# Reading a nanobody interface on a NIPSNAP domain

The target, a NIPSNAP domain-containing protein from Bacillales: MLYELRIYTIYEGRMDAIQDRFKEHTFRIFTRLGMKVVNFWIDATGQNKLYYVMEFKDMEQRQRLWEQFKNDIEWIQVKRNSEENGGLIVEKIDEYFMNHAEFFRLEN

The starting nanobody: QLQLVESGGGLVQAGGSMRLSCAASGTINLYNMGWHRQAPGKQRELVAKINFEADEFDDSVKGRFTISRDNTKNTVYLQMNSLKVEDTAVYYCAAYPLLDKSKTYWGQGTQVTVSS

Modelled complex:
Amino acid sequence: MLYELRIYTIYEGRMDAIQDRFKEHTFRIFTRLGMKVVNFWIDATGQNKLYYVMEFKDMEQRQRLWEQFKNDIEWIQVKRNSEENGGLIVEKIDEYFMNHAEFFRLEN
Amino acid sequence: QLQLVESGGGLVQAGGSMRLSCAASGTINLYNMGWHRQAPGKQRELVAKINFEADEFDDSVKGRFTISRDNTKNTVYLQMNSLKVEDTAVYYCAAYPLLDKSKTYWGQGTQVTVSS
Repeated sequence: MLYELRIYTIYEGRMDAIQDRFKEHTFRIFTRLGMKVVNFWIDATGQNKLYYVMEFKDMEQRQRLWEQFKNDIEWIQVKRNSEENGGLIVEKIDEYFMNHAEFFRLEN
Repeated sequence: QLQLVESGGGLVQAGGSMRLSCAASGTINLYNMGWHRQAPGKQRELVAKINFEADEFDDSVKGRFTISRDNTKNTVYLQMNSLKVEDTAVYYCAAYPLLDKSKTYWGQGTQVTVSS
């Protein structure tokens, strides 16, 4: 499995808008397209940032699914609508690709 | 090795527009792409970086420059509008491999000169 950590830097005043967009639309669209979110976090130190991890089979699947998402008609409308009145939401996205660390296991 | 070749630079009057192109020697779909610039006596600095849904820009060019990519042509573009003398620099195309954060591939650069 390939994991992708995504770090969003959000424009001032737009943290509620991005959280609403994920909650109301983006996660459902991910599920419809077979895109798996492992976990999702909001910055705990007052920065306008959020963090989430996606799980993919490999880099080929990652490239294919993100391309499908980028071109998805519902997503295009959702993004446009979310930025219509308040302006742009996401300032930048950083990504890191990761493997599972075999030494780490959660005990029951 | 991915090779990058910039074109479209030259002389332009302040307030004018210019479009830079960057042709890659291979597929760019596993790279983030960007533009940097270096004025004489200054450090090379980020101008623009194209990512999925959030193009990143230096504050000095926000609202004036746009960036785009065409993965089918393996080409990246920088559209520069409302040019200022301060935009005078050598502009370099950059490719950032998604799978190797320790590397950046650079073009040879193209000179942009903005005259008043």

The site has a helical side, including target Met59, Gln63, Trp66 and Lys70, and a strand carrying target Ile93, Glu95, Tyr96 and Phe97. The binder's CDR1 lies by Met59 and Gln63, CDR2 spans from Trp66 to the strand, and CDR3 covers Glu95 to Phe97. Numbering is sequential along each chain and follows no antibody scheme.

All structures and binding changes here are computed, and none is measured. Each trial is compared with the parent sequence, the best design up to that point.

## CDR1 and the tip of CDR2

Should glycine go in place of Asn29 and arginine in place of Glu53, recognition of the target is predicted to deteriorate sharply. In the parent sequence, Asn29 makes a backbone hydrogen bond to target Gln63, and Glu53 rests on target Trp75. The variant cannot be placed reliably, so there are no new contacts to explain the loss.

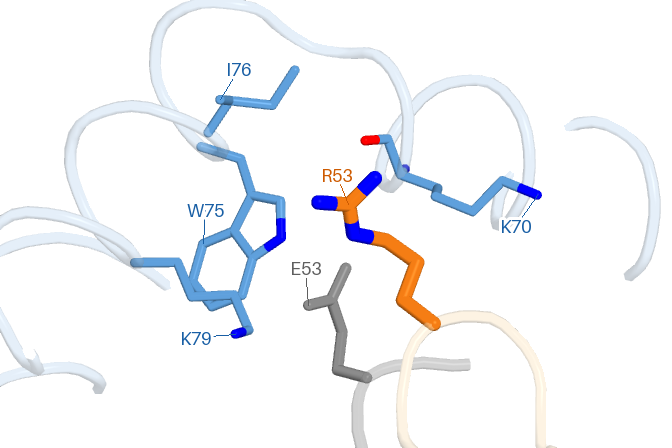
Arginine in place of Glu53, laid onto the parent pose near target Lys70, Trp75 and Lys79, with the old side chain gray, the new orange and target residues blue. Throughout, dashed lines are the polar contacts of just the one model drawn; the text goes by what most predictions agree on, which may be fewer bonds.

With glycine in place of Leu30 and valine in place of Thr104, the nanobody is a looser predicted binder than the parent sequence. Leu30 lies against target Met59 and Gln63, whereas glycine only grazes Gln63. Neither residue at 104 makes lasting contact, so lost CDR1 packing is the likelier cause.

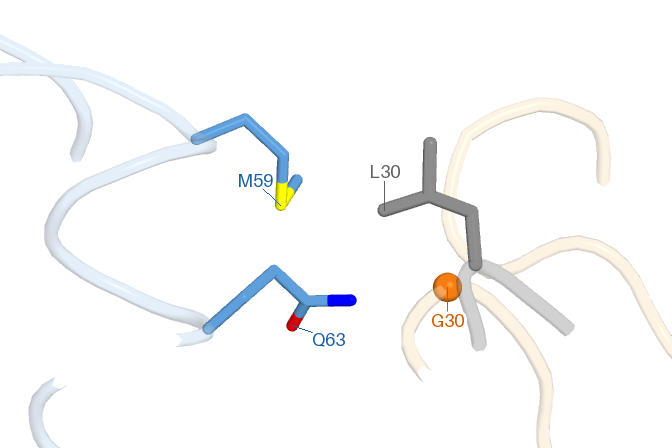
Glycine in place of Leu30, beside target Met59 and Gln63.

The variant with methionine in place of Phe52 and tryptophan in place of Glu53, modelled in complex, seems a weaker binder. Position 52 keeps target Trp66 but trades Phe69 and Lys70 for Glu67. Position 53 leaves target Trp75 for Arg6, Trp66, Phe69 and Ile93, while binder Ala54 loses target Val90. The added bulk apparently does not repay what is displaced.

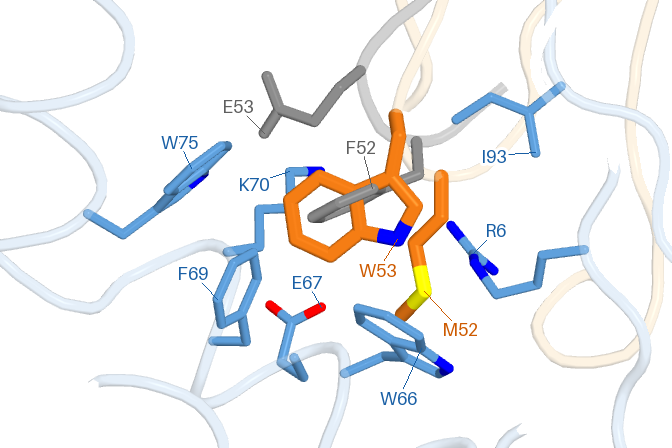
Methionine in place of Phe52 and tryptophan in place of Glu53, with target Arg6, Trp66 and Phe69.

Carrying proline in place of Glu53 and aspartate in place of Ala54, the binder is expected to attach more firmly, and both substitutions are kept. Pro53 fits against target Phe69 as well as Trp75, and position 54 exchanges packing on target Val90 and Ile93 for a salt bridge to Lys79. The pose shifts, adding backbone hydrogen bonds from Asn51 to target Lys70 and from Phe52 to target Arg6, while Asn32 loses its bond to target Glu95. The charge pair and the reseating may both contribute.

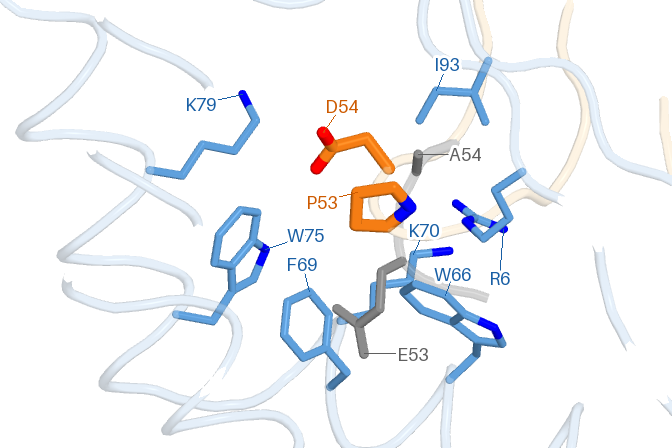
Proline in place of Glu53 and aspartate in place of Ala54, near target Phe69, Trp75 and Lys79, with the old binder laid onto the new pose.

Introduce valine in place of Leu30 and leucine in place of Pro53, and predicted binding declines. The shorter valine loses target Met59 and only brushes Gln63. Leu53 keeps target Phe69 but swaps Trp75 for Trp66 and Lys70. Both recently gained backbone bonds disappear, suggesting that the loop sits less well.

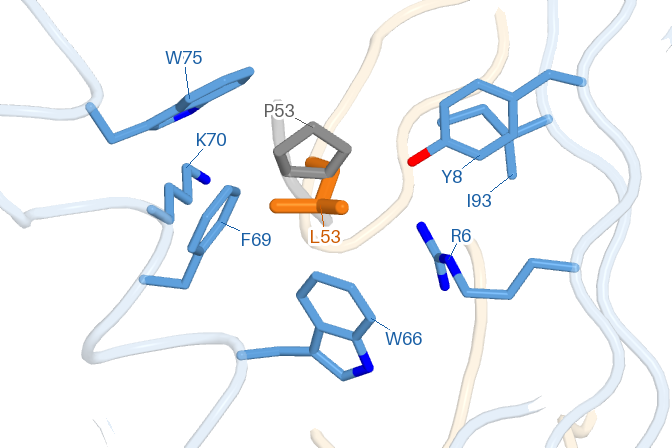
Leucine in place of Pro53, among target Trp66, Phe69, Lys70 and Trp75.

## Around target Lys70 and Gln63

The next trial puts aspartate in place of Asn51 and glutamate in place of Asp54; modelled binding holds about steady, and the parent sequence stays. Asp51 keeps the backbone bond to target Lys70, though it sits near the like charge of target Glu95. Glu54 still pairs with target Lys79, so either acid seems serviceable there.

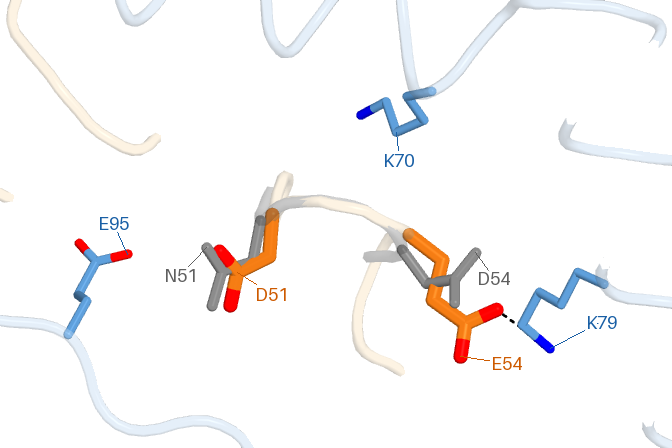
Aspartate in place of Asn51 and glutamate in place of Asp54, with target Lys70, Lys79 and Glu95.

Should glycine go in place of Asn51 and tyrosine in place of Phe52, predicted recognition improves, and this becomes the parent sequence. The bond from position 51 to target Lys70 needs no side chain and survives. Tyr52 loses target Arg62 but retains the ring's other contacts and adds a hydrogen bond to target Glu67. The new hydroxyl may help, as may glycine's backbone freedom.

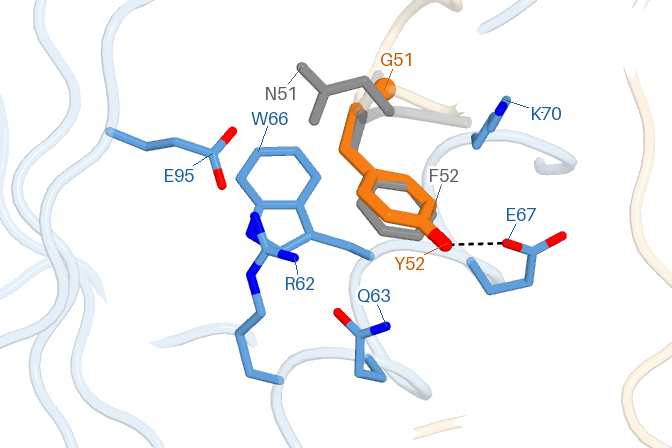
Glycine in place of Asn51 and tyrosine in place of Phe52, with target Trp66, Glu67 and Lys70.

With serine in place of Asn29 and asparagine in place of Asp54, the result is a far looser predicted binder. Asn29 had a backbone bond to target Gln63, and Asp54 a salt bridge to target Lys79 that a neutral amide cannot make. Lost charge is a plausible cause, but no trustworthy pose emerges to confirm it.

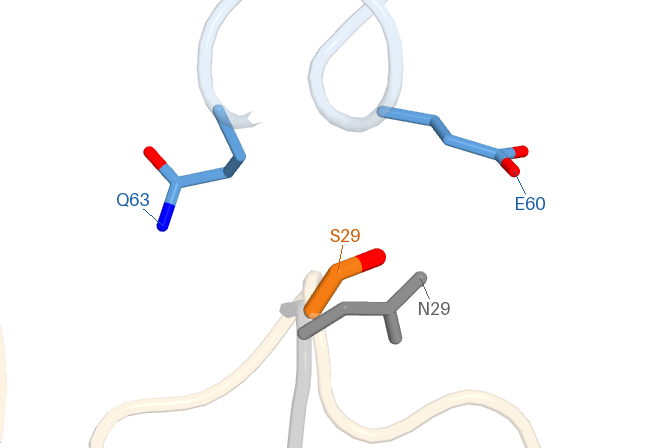
Serine in place of Asn29, near target Glu60 and Gln63.

The variant with serine in place of Asn29 and phenylalanine in place of Tyr52 is modelled as a weaker binder. Ser29 loses the backbone bond and merely skims target Met59 and Gln63. Phe52 regains target Arg62 but gives up the hydrogen bond to Glu67. Since the same serine accompanies a milder loss here, Asn54 probably contributed to the previous result.

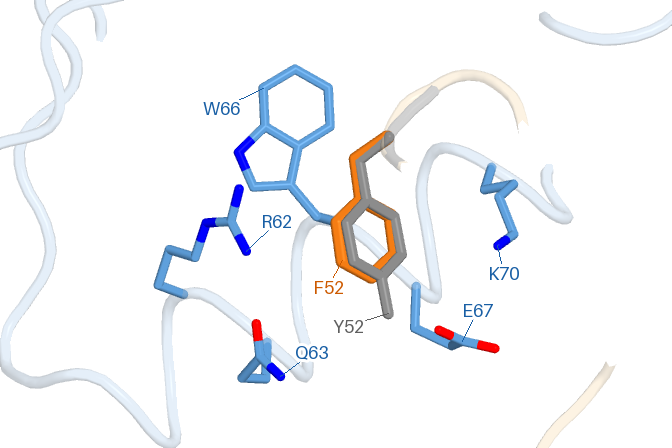
Phenylalanine in place of Tyr52, against target Arg62, Trp66, Glu67 and Lys70.

## The target's Met59 patch and basic residues

Carrying serine in place of Tyr31 and tryptophan in place of Leu98, the binder is expected to attach about as firmly, and neither is kept. Position 31 loses a marginal contact with target Gln63. Trp98 covers target Met59, Gln63 and Phe97 as leucine did, adding Arg62 and a hydrogen bond to Gln63. Binder Asn29 loses its own bond to that glutamine, so gains and losses may cancel.

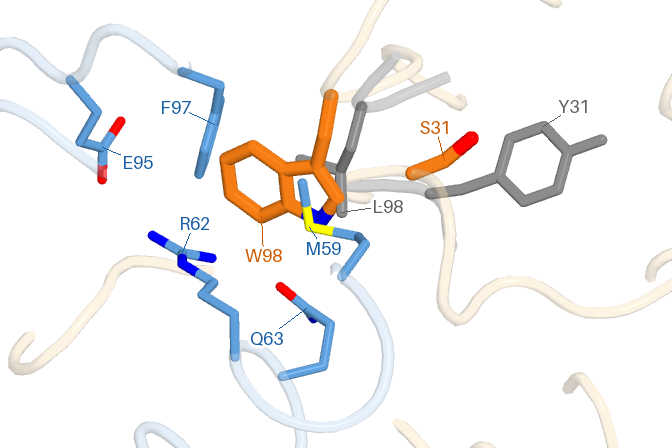
Serine in place of Tyr31 and tryptophan in place of Leu98, with target Met59, Gln63 and Phe97.

Introduce asparagine in place of Leu30 and aspartate in place of Pro53, and predicted binding improves; both pass into the parent sequence. Asn30 stays on target Met59 and adds a hydrogen bond to Gln63. Asp53 leaves target Phe69 and Trp75 to lie on Trp66 and form a salt bridge with Arg6. Binder Tyr52 rearranges, releasing target Arg6 and Trp66, meeting Gln63, and now bonding to Glu67 backbone to backbone. Each new side chain finds a polar partner, which plausibly explains the gain.

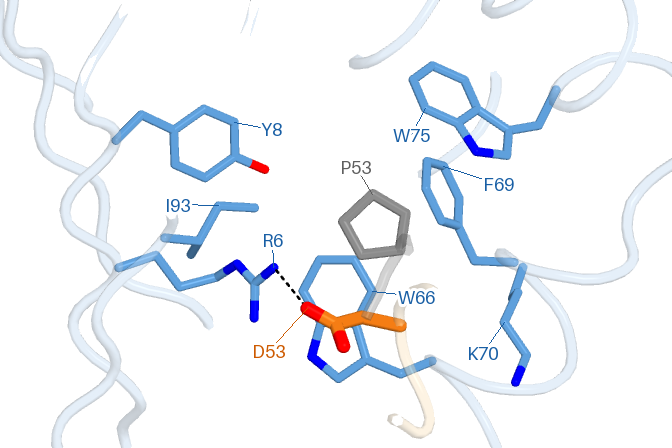
Aspartate in place of Pro53, with target Arg6, Trp66, Phe69 and Trp75.

With tyrosine tried in place of Asn30 and serine in place of Asp55, modelled binding drops steeply. Tyr30 touches target Met59 and Gln63 without the hydrogen bond. Ser55 forfeits a salt bridge to target Lys70 and scarcely reaches Glu91. The backbone bonds of binder Gly51 and Tyr52 go too, suggesting a wider loosening of CDR2.

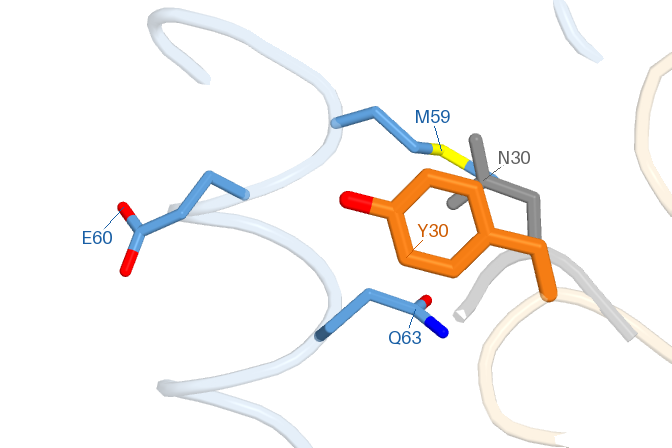
Tyrosine in place of Asn30, beside target Met59, Glu60 and Gln63.

Should glycine go in place of Asn30 and alanine in place of Asp54, predicted recognition deteriorates greatly. Gly30 lets go of target Met59 and Gln63. Asp54 by now only grazes target Lys70 and Lys79, and alanine still grazes Lys70, so contacts explain little there. Longer-range attraction to those lysines may matter.

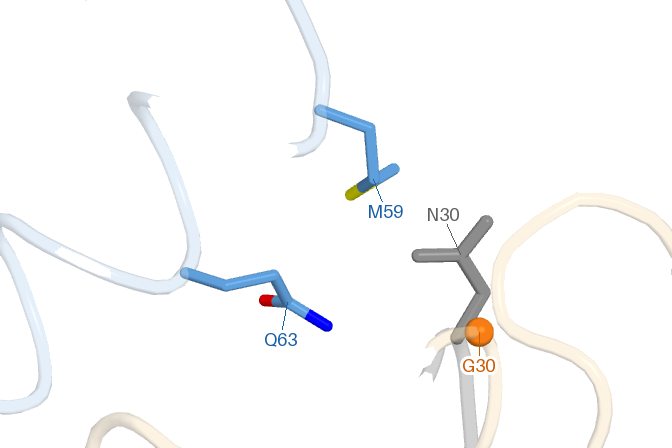
Glycine in place of Asn30, near target Met59 and Gln63.

## CDR2 between helix and strand

With aspartate in place of Ile50 and leucine in place of Tyr52, the nanobody is a far looser predicted binder. Position 50 loses its faint touch on target Lys70, and position 52 moves from target Gln63 and Glu67 to Trp66. The pose shifts, and binder Gly51 and Asp55 both lose their bonds to Lys70, which probably accounts for part of the damage.

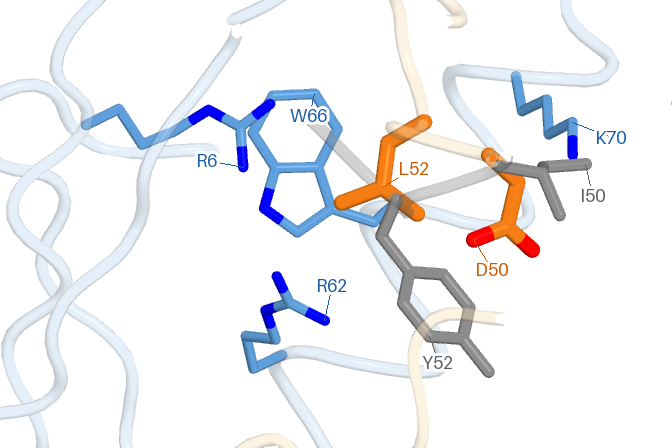
Aspartate in place of Ile50 and leucine in place of Tyr52, near target Trp66 and Lys70, with the old binder laid onto the new pose.

The variant with glycine in place of Asn30 and phenylalanine in place of Tyr52 seems, as modelled, a weaker binder. Phe52 reproduces tyrosine's contacts with target Gln63 and Glu67, whereas Gly30 loses target Met59 and the bond to Gln63, which points to position 30. The drop is smaller than when Gly30 came with Ala54, again suggesting a role for Asp54.

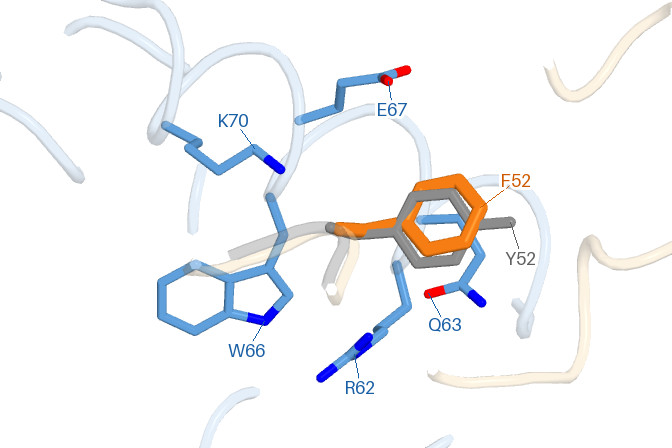
Phenylalanine in place of Tyr52, beside target Gln63 and Glu67.

Carrying arginine in place of Gly51 and methionine in place of Asp53, the binder is expected to attach much less firmly. Arg51 abandons target Lys70 and bonds to the backbone of Ile93. Met53 settles among target Trp66, Phe69 and Lys70 but cannot pair with Arg6, and binder Tyr52 loses target Glu67. Hydrophobic packing seems a poor exchange for these polar links.

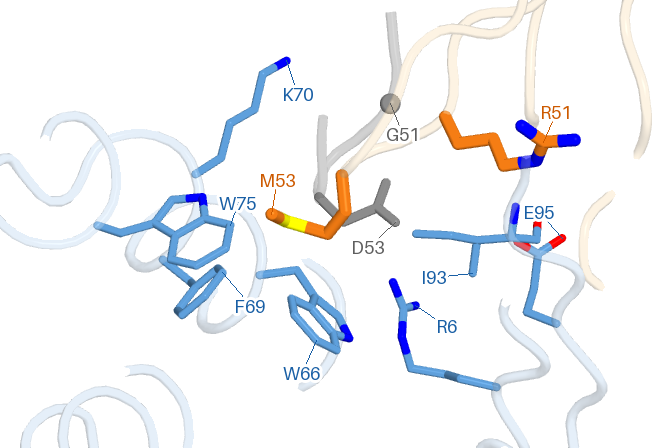
Arginine in place of Gly51 and methionine in place of Asp53, with target Arg6, Trp66, Lys70 and Ile93.

Introduce tryptophan in place of Asp53 and methionine in place of Leu98, and predicted binding declines. Trp53 contacts target Arg6, Trp66 and Ile93 and hydrogen-bonds to Glu95, but the salt bridge is gone. Met98 keeps target Met59 and Phe97 while trading Glu95 for Gln63, and binder Lys101 loses its salt bridge to Glu95. The missing charge pairs are a likely cause.

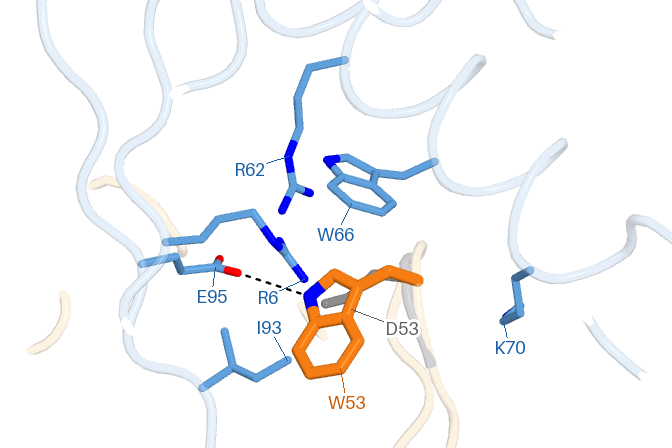
Tryptophan in place of Asp53, among target Arg6, Trp66, Ile93 and Glu95.

## The whole interface

The best design carries Asn30, Gly51, Tyr52, Asp53 and Asp54. Its interface is confidently modelled, and it is predicted to bind far better than the start.

Its sequence: QLQLVESGGGLVQAGGSMRLSCAASGTINNYNMGWHRQAPGKQRELVAKIGYDDDEFDDSVKGRFTISRDNTKNTVYLQMNSLKVEDTAVYYCAAYPLLDKSKTYWGQGTQVTVSS

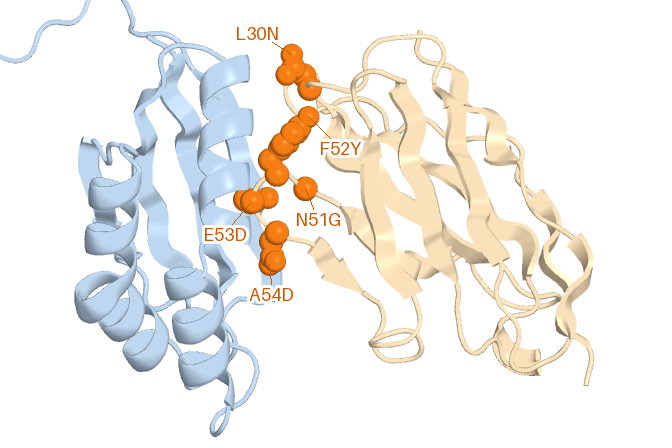
The final complex, with the target pale blue, the binder pale orange and side chains that differ from the start as orange spheres.

The predictions favor an acidic CDR2 facing the target's basic residues: Asp53 paired with Arg6, Asp55 with Lys70, and an acid at 54 near Lys79. They also favor glycine at 51 and an aromatic ring, probably tyrosine, at 52, with backbone bonds to target Lys70 and Glu67. In CDR1, asparagines at 29 and 30 engage target Gln63. In CDR3, Leu98 and Leu99 give hydrophobic cover to target Met59 and Phe97, while Lys101 pairs with target Glu95.

Because substitutions came in pairs, these individual preferences remain inferences. The predictions disfavor stripping position 30 to glycine, neutralizing the CDR2 acids, and putting large hydrophobic residues at 53, even where they touch more of the target.